# Mutating a nanobody against a rubrerythrin domain

The target is a rubrerythrin diiron-binding domain-containing protein.

Target sequence: MDLRKYTLEDLLLAAIKSEIESNEIYTKIAAKVKNGLLKDKLTFLAKEEQKHKEFIQKVYKKKFPKKKPLIPKTTPVPLPPLVIPDEDASLGNLLKNAMQAEQSAYDFYKSLAKQFTKDDKIRHTLSYFADMELQHYKILEIEKESMDRFEEADVYWPMVHAGP

Starting nanobody, numbered sequentially along the chain: QVQLVESGGGLVQAGGSLRLSCAASGFTFPPRIMAWYRQAPGKEREWVAAILVSWGLTKYADSVKGRFTISRDNAKNTVYLQMNSLKPEDTAVYYCYVYSGGDYWGQGTQVTVSA

This is the structural model for those sequences.
């Protein structure tokens, strides 16, 4: 992802917006889940996105100390918005959308970190965020694979030969 | 090494009940899906019931809904199939299945329902 053509302010505001949206989608999914362990996992992911937001807000304040970070409704930065499906969307589709968002966030933070060549603490923290988004993707991938296989169990197995 | 040990099969009269158990051990990765399948003589193996471990969701084949209940003991990695109101058409070998990064099958336990 080439971020050199965007202003630092636009990049930081887009990051804050993305973290708010990620927190909202994880919170919404967690509210729909009955199982306490999975609810706790999703609540943890929402809490991590909140911490990412707070760090980016601190970077914004450091770089633009006389401005308030007004979150725009739209951004020129090519960071896909998180679409929260309606209440009838399958849990598999919810997980797919969340995985796509985590992959986009990974690419974004990896590229954003390169913009801070003279600030090692910010650069290393943003690289850490990229690694965390990849870990979030992997958690969601496991849950999505299991959900997809479970939803198709009655279709898959009538046609499979008995094993051993 | 992975082991699935089924028990609880046998002969029962129509209208009766049985409880199947499957003890699962030796998995490198935690079980993700646990299920029961069955195969009657001369027929293909068919799915009966499944549980999605992380989500706590259960599914049943239409032929057993309301009669069979799948459940799990988290502490022991054991899955159960409570079979009530048994019919002769439930006669089959019942197989335990676990998905945990791969497909694992038990050896099967015979259930025979007499008229």
């Amino acid at each position: 992802m080439d971020l050199r053509k965007y202003t630092l302010e636009d990049l930081l505001l887009a990051a804050i917006k993305s973290e708010i949206e990620s927190n909202e989608i994880y919170t919404k999914i967690a509210a729909k889940v009955k199982n306490g362990l999975l609810k706790d996992k999703l609540t943890f992911l929402a809490k991590e996105e909140q911490k990412h937001k707070e760090f980016i807000q601190k970077v914004y304040k450091k770089k633009f100390p006389k401005k308030k970070p007004l979150i725009p409704k739209t951004t020129p930065v090519p960071l896909p918005p998180l679409v929260i499906p309606d209440e009838d969307a399958s849990l598999g589709n919810l997980l797919k959308n969340a995985m796509q968002a985590e992959q986009s966030a990974y690419d974004f933070y990896k590229s954003l970190a390169k913009q801070f060549t003279k600030d090692d603490k910010i650069r290393h923290t943003l690289s850490y965020f990229a690694d965390m988004e990849l870990q979030h993707y992997k958690i969601l991938e496991i849950e999505k694979e299991s959900m997809d296989r479970f939803e198709e169990a009655d279709v898959y197995w009538p046609m499979v030969h008995a094993g051993p | 090494q992975v082991q699935l040990v089924e028990s609880g099969g046998g002969l029962v009269q129509a209208g009766g009940s049985l409880r199947l158990s499957c003890a699962a051990s030796g998995f490198t990765f935690p079980p993700r899906i646990m299920a029961w399948y069955r195969q009657a003589p001369g027929k293909e193996r068919e799915w009966v019931a499944a549980i999605l471990v992380s989500w706590g969701l259960t599914k049943y084949a239409d032929s057993v809904k309301g009669r069979f209940t799948i459940s799990r003991d988290n502490a022991k990695n054991t899955v159960y199939l409570q079979m009530n109101s048994l019919k002769p058409e439930d006669t089959a070998v019942y197989y335990c299945y676990v998905y945990s990064g791969g497909d694992y099958w038990g050896q099967g336990t015979q259930v025979t329902v007499s008229a």

All structures and binding effects here are computed rather than measured, and they may be mistaken.

## W55Q

W55Q, in the nanobody's CDR2, leaves predicted binding about unchanged. The tryptophan lies against target V33, L38, L91, L95 and M147 and hydrogen-bonds to E143, whereas glutamine retains only L38. Nanobody S54 gains a backbone hydrogen bond with target L38, while nanobody L57 loses target M147. The contacts do not readily explain why giving up so much hydrophobic surface costs so little.

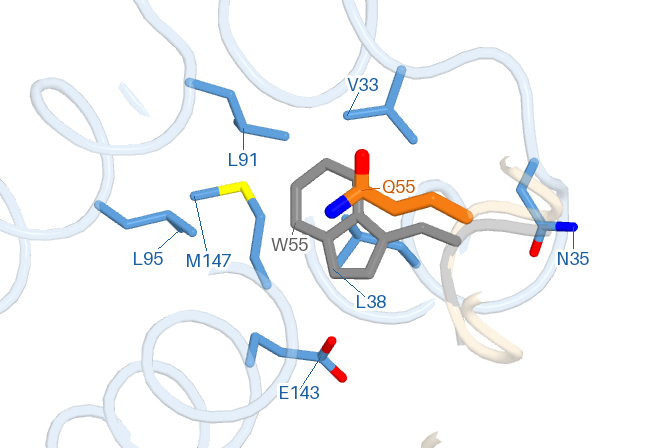
W55Q with target V33, L38, L91, L95, E143 and M147, showing the old side chain in gray, the new one in orange and target residues in blue. Dashes in these pictures mark polar contacts in a single prediction; only those that persist from model to model count as bonds in the text.

## G56Q

G56Q, also in CDR2, scores about level with the starting design. Glycine only grazes target N35, and glutamine rests against it. Framework W105 also picks up target V160. These added contacts bring no evident benefit, and glycine stays.

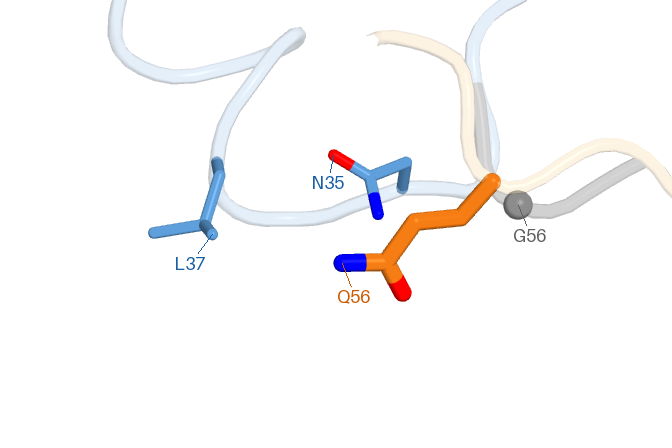
G56Q beside target N35 and L37.

## L57M + Y97I

The calculation is indifferent to L57M + Y97I, in CDR2 and CDR3. Methionine covers target M147 and F150 as leucine does, and isoleucine replaces tyrosine against target W157. New hydrogen bonds link nanobody Y37 to the backbone of target A153 and nanobody D103 to target W157. Both mutations preserve nonpolar contact, which may be why the pair is tolerated. Neither is kept.

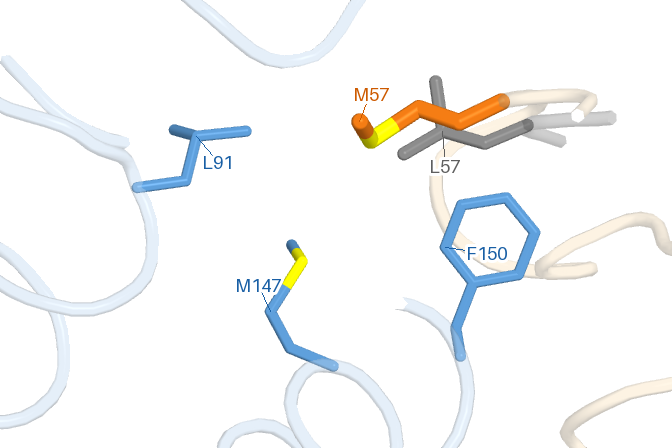
L57M with target L91, M147 and F150.

## L52Y

L52Y, in CDR2, sharply reduces predicted binding. Leucine sits against S146, M147 and F150 on a target helix, and with tyrosine the nanobody cannot be placed reliably. A plausible inference is that the larger, rigid ring does not fit here.

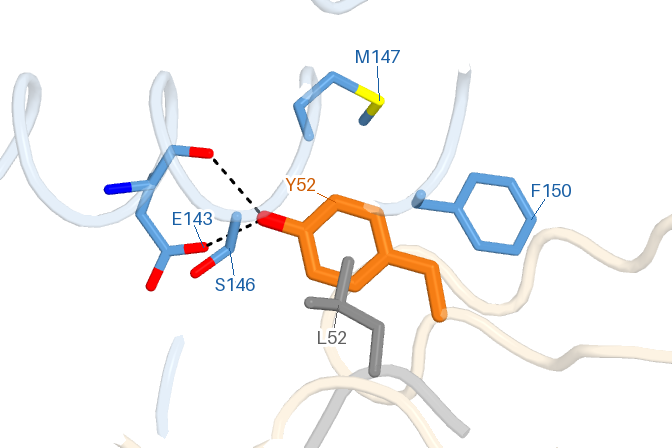
L52Y with target E143, S146, M147 and F150.

## V53G + D103Q

V53G + D103Q scores far below the starting design. V53 in CDR2 makes only glancing contact with target N35, and D103 in CDR3 lies against target W157. The variant has no dependable binding geometry. Glycine could loosen CDR2 and glutamine removes a negative charge, but their effects cannot be separated.

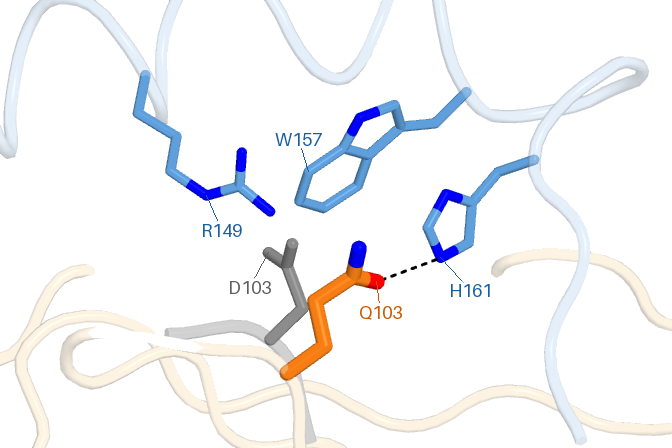
D103Q near target R149, W157 and H161.

## I33V + W55F

I33V + W55F improves predicted binding and becomes the best design so far. In CDR1, isoleucine contacts target R149 and F150, while the shorter valine contacts S146 and F150. Phenylalanine at 55 keeps target V33, L38 and L91 but gives up L95, M147 and the hydrogen bond to E143.

Elsewhere, nanobody Y37 and S54 hydrogen-bond to the backbone of target A153 and N35, respectively. Nanobody R45 reaches target W157, and nanobody L57 loses target M147. The smaller side chains may let the surfaces settle together differently, although this variant cannot credit either mutation alone.

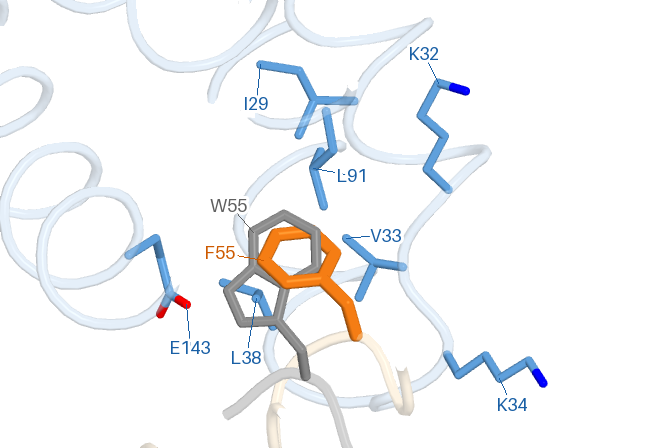
W55F with target I29, K32, V33, K34, L38, L91 and E143.

## I51L

Predicted binding is essentially unchanged by I51L. This CDR2 residue only brushes target F150, whether it is isoleucine or leucine. Exchanging similar side chains with so little target contact seems to matter little, and isoleucine is retained.

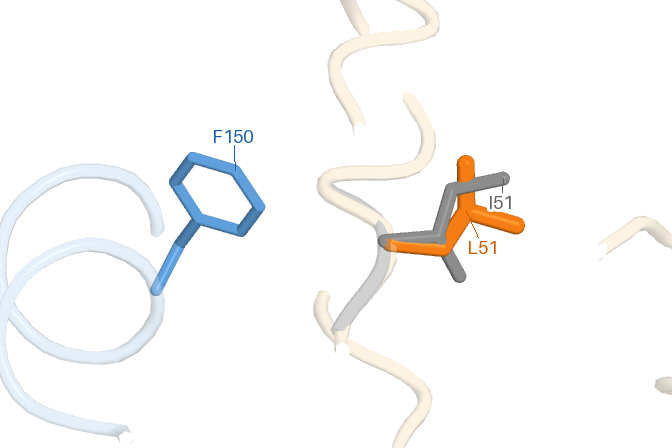
I51L near target F150.

## V33Q + L52S

V33Q + L52S is strongly disfavored by the calculation. Nanobody V33 and L52 both lie against target S146 and F150, and L52 also meets M147. With glutamine and serine, no reliable complex emerges. Losing nonpolar cover over F150 is a possible cause, but either mutation or both could be responsible.

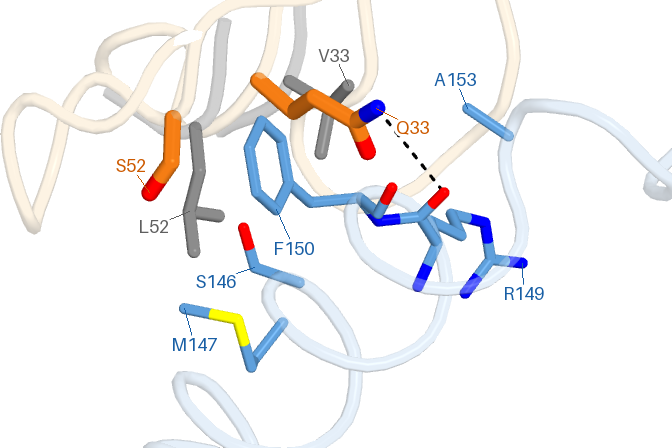
V33Q + L52S with target S146, M147, R149, F150 and A153.

## K59T

K59T, in CDR2, is expected to reduce affinity greatly. Lysine lays its long chain against target F150, hydrogen-bonds to the backbone of E151 and forms a salt bridge with D154. The variant's placement is uncertain. Threonine is short and uncharged, so it probably cannot span the ring and reach the oxygen atoms beyond.

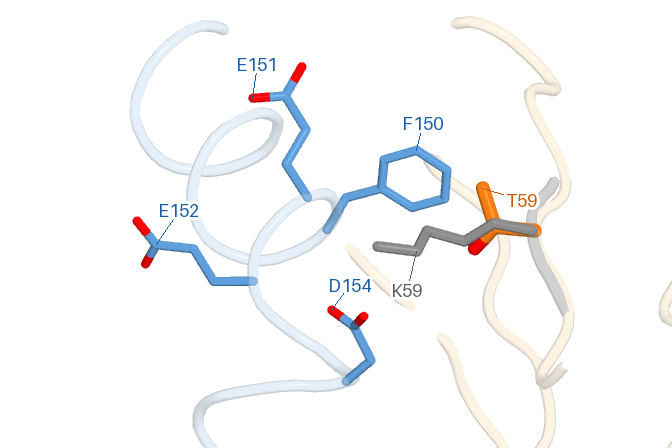
K59T, laid onto the earlier design's pose, with target F150, E151, E152 and D154.

## T58I

T58I scores about the same as the best design so far. Threonine and isoleucine alike make only marginal contact with target F150 from this CDR2 position. The extra hydrophobicity apparently finds little to cover, and the mutation is dropped.

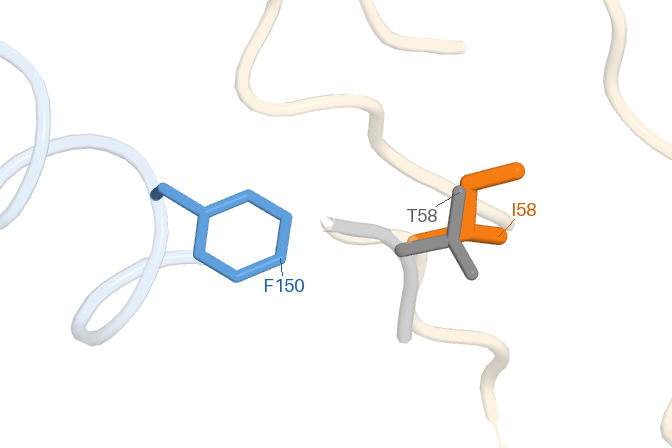
T58I near target F150.

## S54Y

The calculation favors S54Y, in CDR2, and it is carried forward. Serine makes a backbone-to-backbone hydrogen bond with target N35 and also hydrogen-bonds to E143. Tyrosine gives up the E143 bond, but its backbone pairs with both K34 and N35, and it rests against N35 and L38. Nanobody R32 now meets target E143, and nanobody F55 reaches target K32. The gain plausibly comes from a closer fit along the target's K34–N35 loop, with the ring supplying surface that serine lacks.

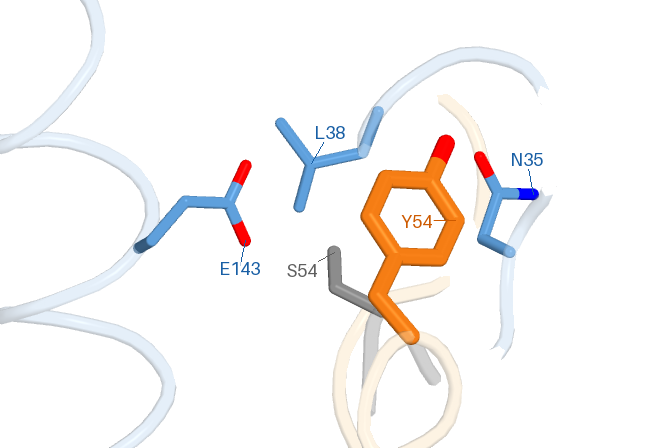
S54Y with target N35, L38 and E143.

## L52E

L52E is expected to enhance affinity and joins the best design so far. Glutamate keeps leucine's contacts with target M147 and F150 but not S146. Nanobody F55 extends to target I29 and M147, nanobody V33 trades target S146 for R149, and nanobody R32 loses target E143.

Glutamate's methylene groups can lie against nonpolar neighbors, and it is less bulky than the disfavored tyrosine. No salt bridge appears for it, so the benefit may be indirect, through better seating of F55.

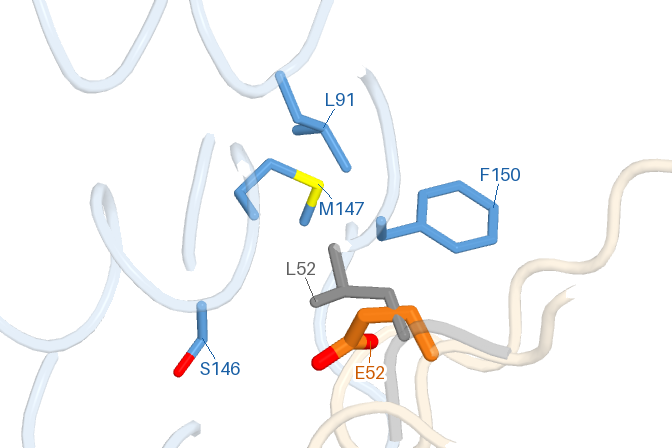
L52E with target L91, S146, M147 and F150.

## Y99R

Y99R, in CDR3, reduces predicted binding by a wide margin. Tyrosine lies along target E145, S146 and R149 and hydrogen-bonds to E145. Arginine might seem a good partner for E145, yet the variant yields no trustworthy complex. Losing the aromatic ring and bringing a positive charge near target R149 are both possible reasons.

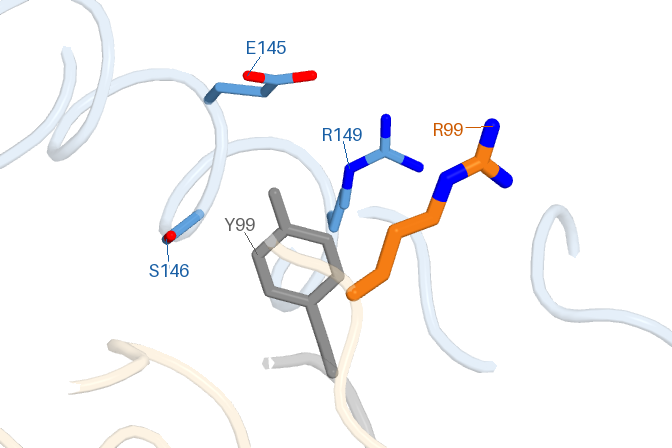
Y99R with target E145, S146 and R149.

## E52R

E52R scores far below the best design so far. Glutamate contacts target M147 and F150, whereas arginine leaves the nanobody without a well-defined placement. Together with L52Y, this suggests that position 52 has room for a medium side chain but not a large one. The reversed charge may add to the penalty.

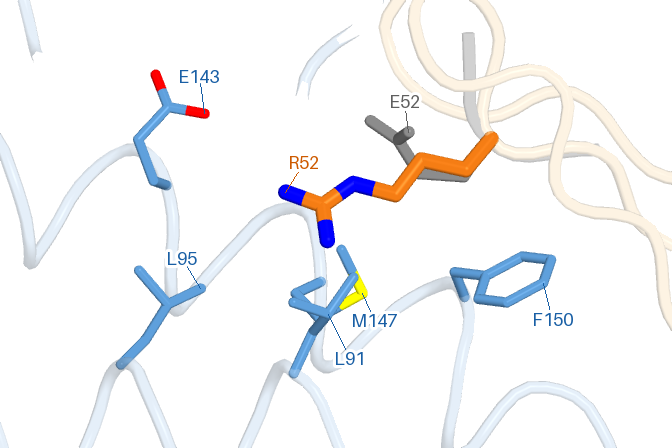
E52R, laid onto the earlier design's pose, with target L91, L95, E143, M147 and F150.

## F55W

Restoring tryptophan with F55W reduces predicted binding. It keeps phenylalanine's contacts with target I29, K32, V33, L38, L91 and M147, and adds L95 and a hydrogen bond to E143. Around it, nanobody E52 loses target M147 and hydrogen-bonds to S146, nanobody R32 loses target S146, and framework contacts shift toward target W157.

The larger ring may displace its neighbors enough to cancel what it adds, which would also fit the small effect of W55Q. This variant isolates a preference for phenylalanine in the present background, and F55 stays.

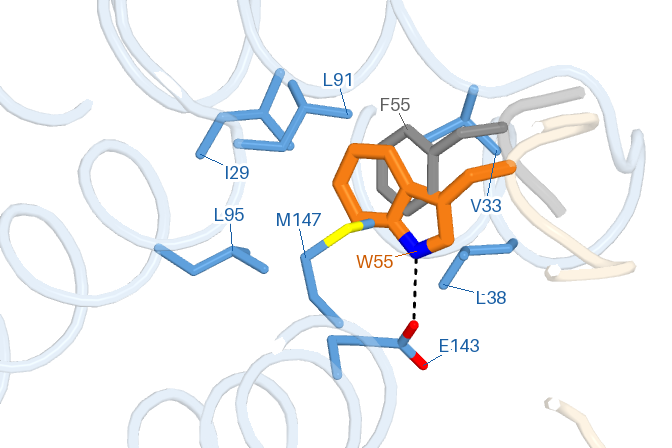
F55W with target I29, V33, L38, L91, L95, E143 and M147.

## G56D

Predicted binding is improved by G56D, which is carried forward. Glycine scarcely reaches target K34, while aspartate rests against it. Nanobody R45 gains contact with target W157, and nanobody Y97 and D103 lose theirs with target Y156. A negative charge beside lysine could help, although no salt bridge is seen. That would fit the neutral result with uncharged glutamine, but G56Q was tried in a different background.

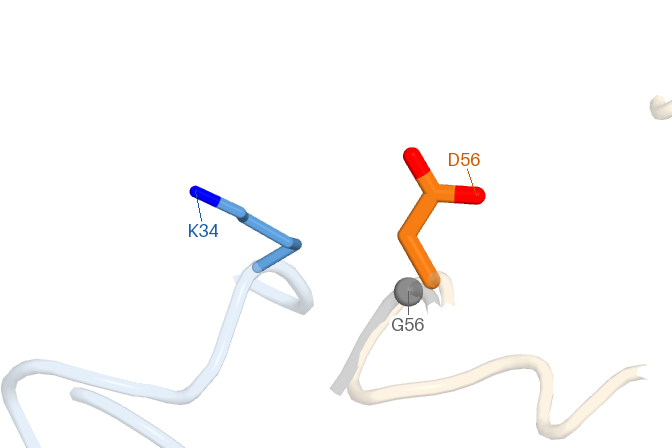
G56D beside target K34.

## A50S

A50S, in CDR2, makes little difference to predicted binding. Serine touches target F150 as alanine does, while nanobody K59 loses its hydrogen bond to the F150 backbone. Either small side chain seems to fit beside the ring, and alanine is kept.

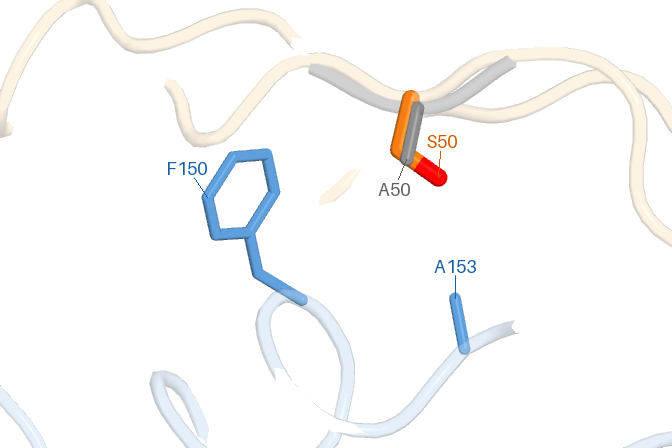
A50S with target F150 and A153.

## The resulting design

The best design overall carries I33V + L52E + S54Y + W55F + G56D. It scores far above the starting nanobody, and its interface is modelled with confidence.

Final sequence: QVQLVESGGGLVQAGGSLRLSCAASGFTFPPRVMAWYRQAPGKEREWVAAIEVYFDLTKYADSVKGRFTISRDNAKNTVYLQMNSLKPEDTAVYYCYVYSGGDYWGQGTQVTVSA

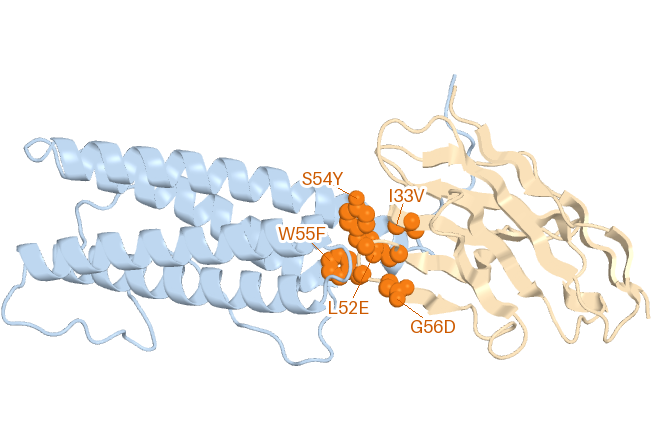
The whole final complex, with the target in pale blue, the nanobody in pale orange and side chains that differ from the start as orange spheres.

## What this target wants from a binder

The predictions favor close cover of target F150, supplied by nanobody V33, A50, E52, L57 and K59. Position 52 suits a medium side chain, with glutamate preferred to leucine. Position 59 suits a long lysine that crosses the ring and hydrogen-bonds to the target backbone at F150 and E151.

At the patch formed by target I29, K32, V33, L38, L91 and M147, the calculation prefers phenylalanine to tryptophan at nanobody position 55, even though tryptophan touches more. Along the adjoining loop, it favors tyrosine at 54, whose backbone pairs with target K34 and N35, and aspartate at 56 beside target K34.

Nanobody Y99 is best kept against target S146 and R149. The final model also has salt bridges from nanobody R32 to target E143 and from nanobody D103 to target R149. Framework Y37, R45, W47 and W105 meet the target loop around A153, D154, W157 and H161. The individual value of these supporting contacts is untested.

The predictions argue against tyrosine or arginine at nanobody position 52, threonine at 59 and arginine at 99, as well as the pairs V33Q + L52S and V53G + D103Q. The modest changes tried at 50, 51, 57, 58 and 97 are tolerated but offer no predicted gain.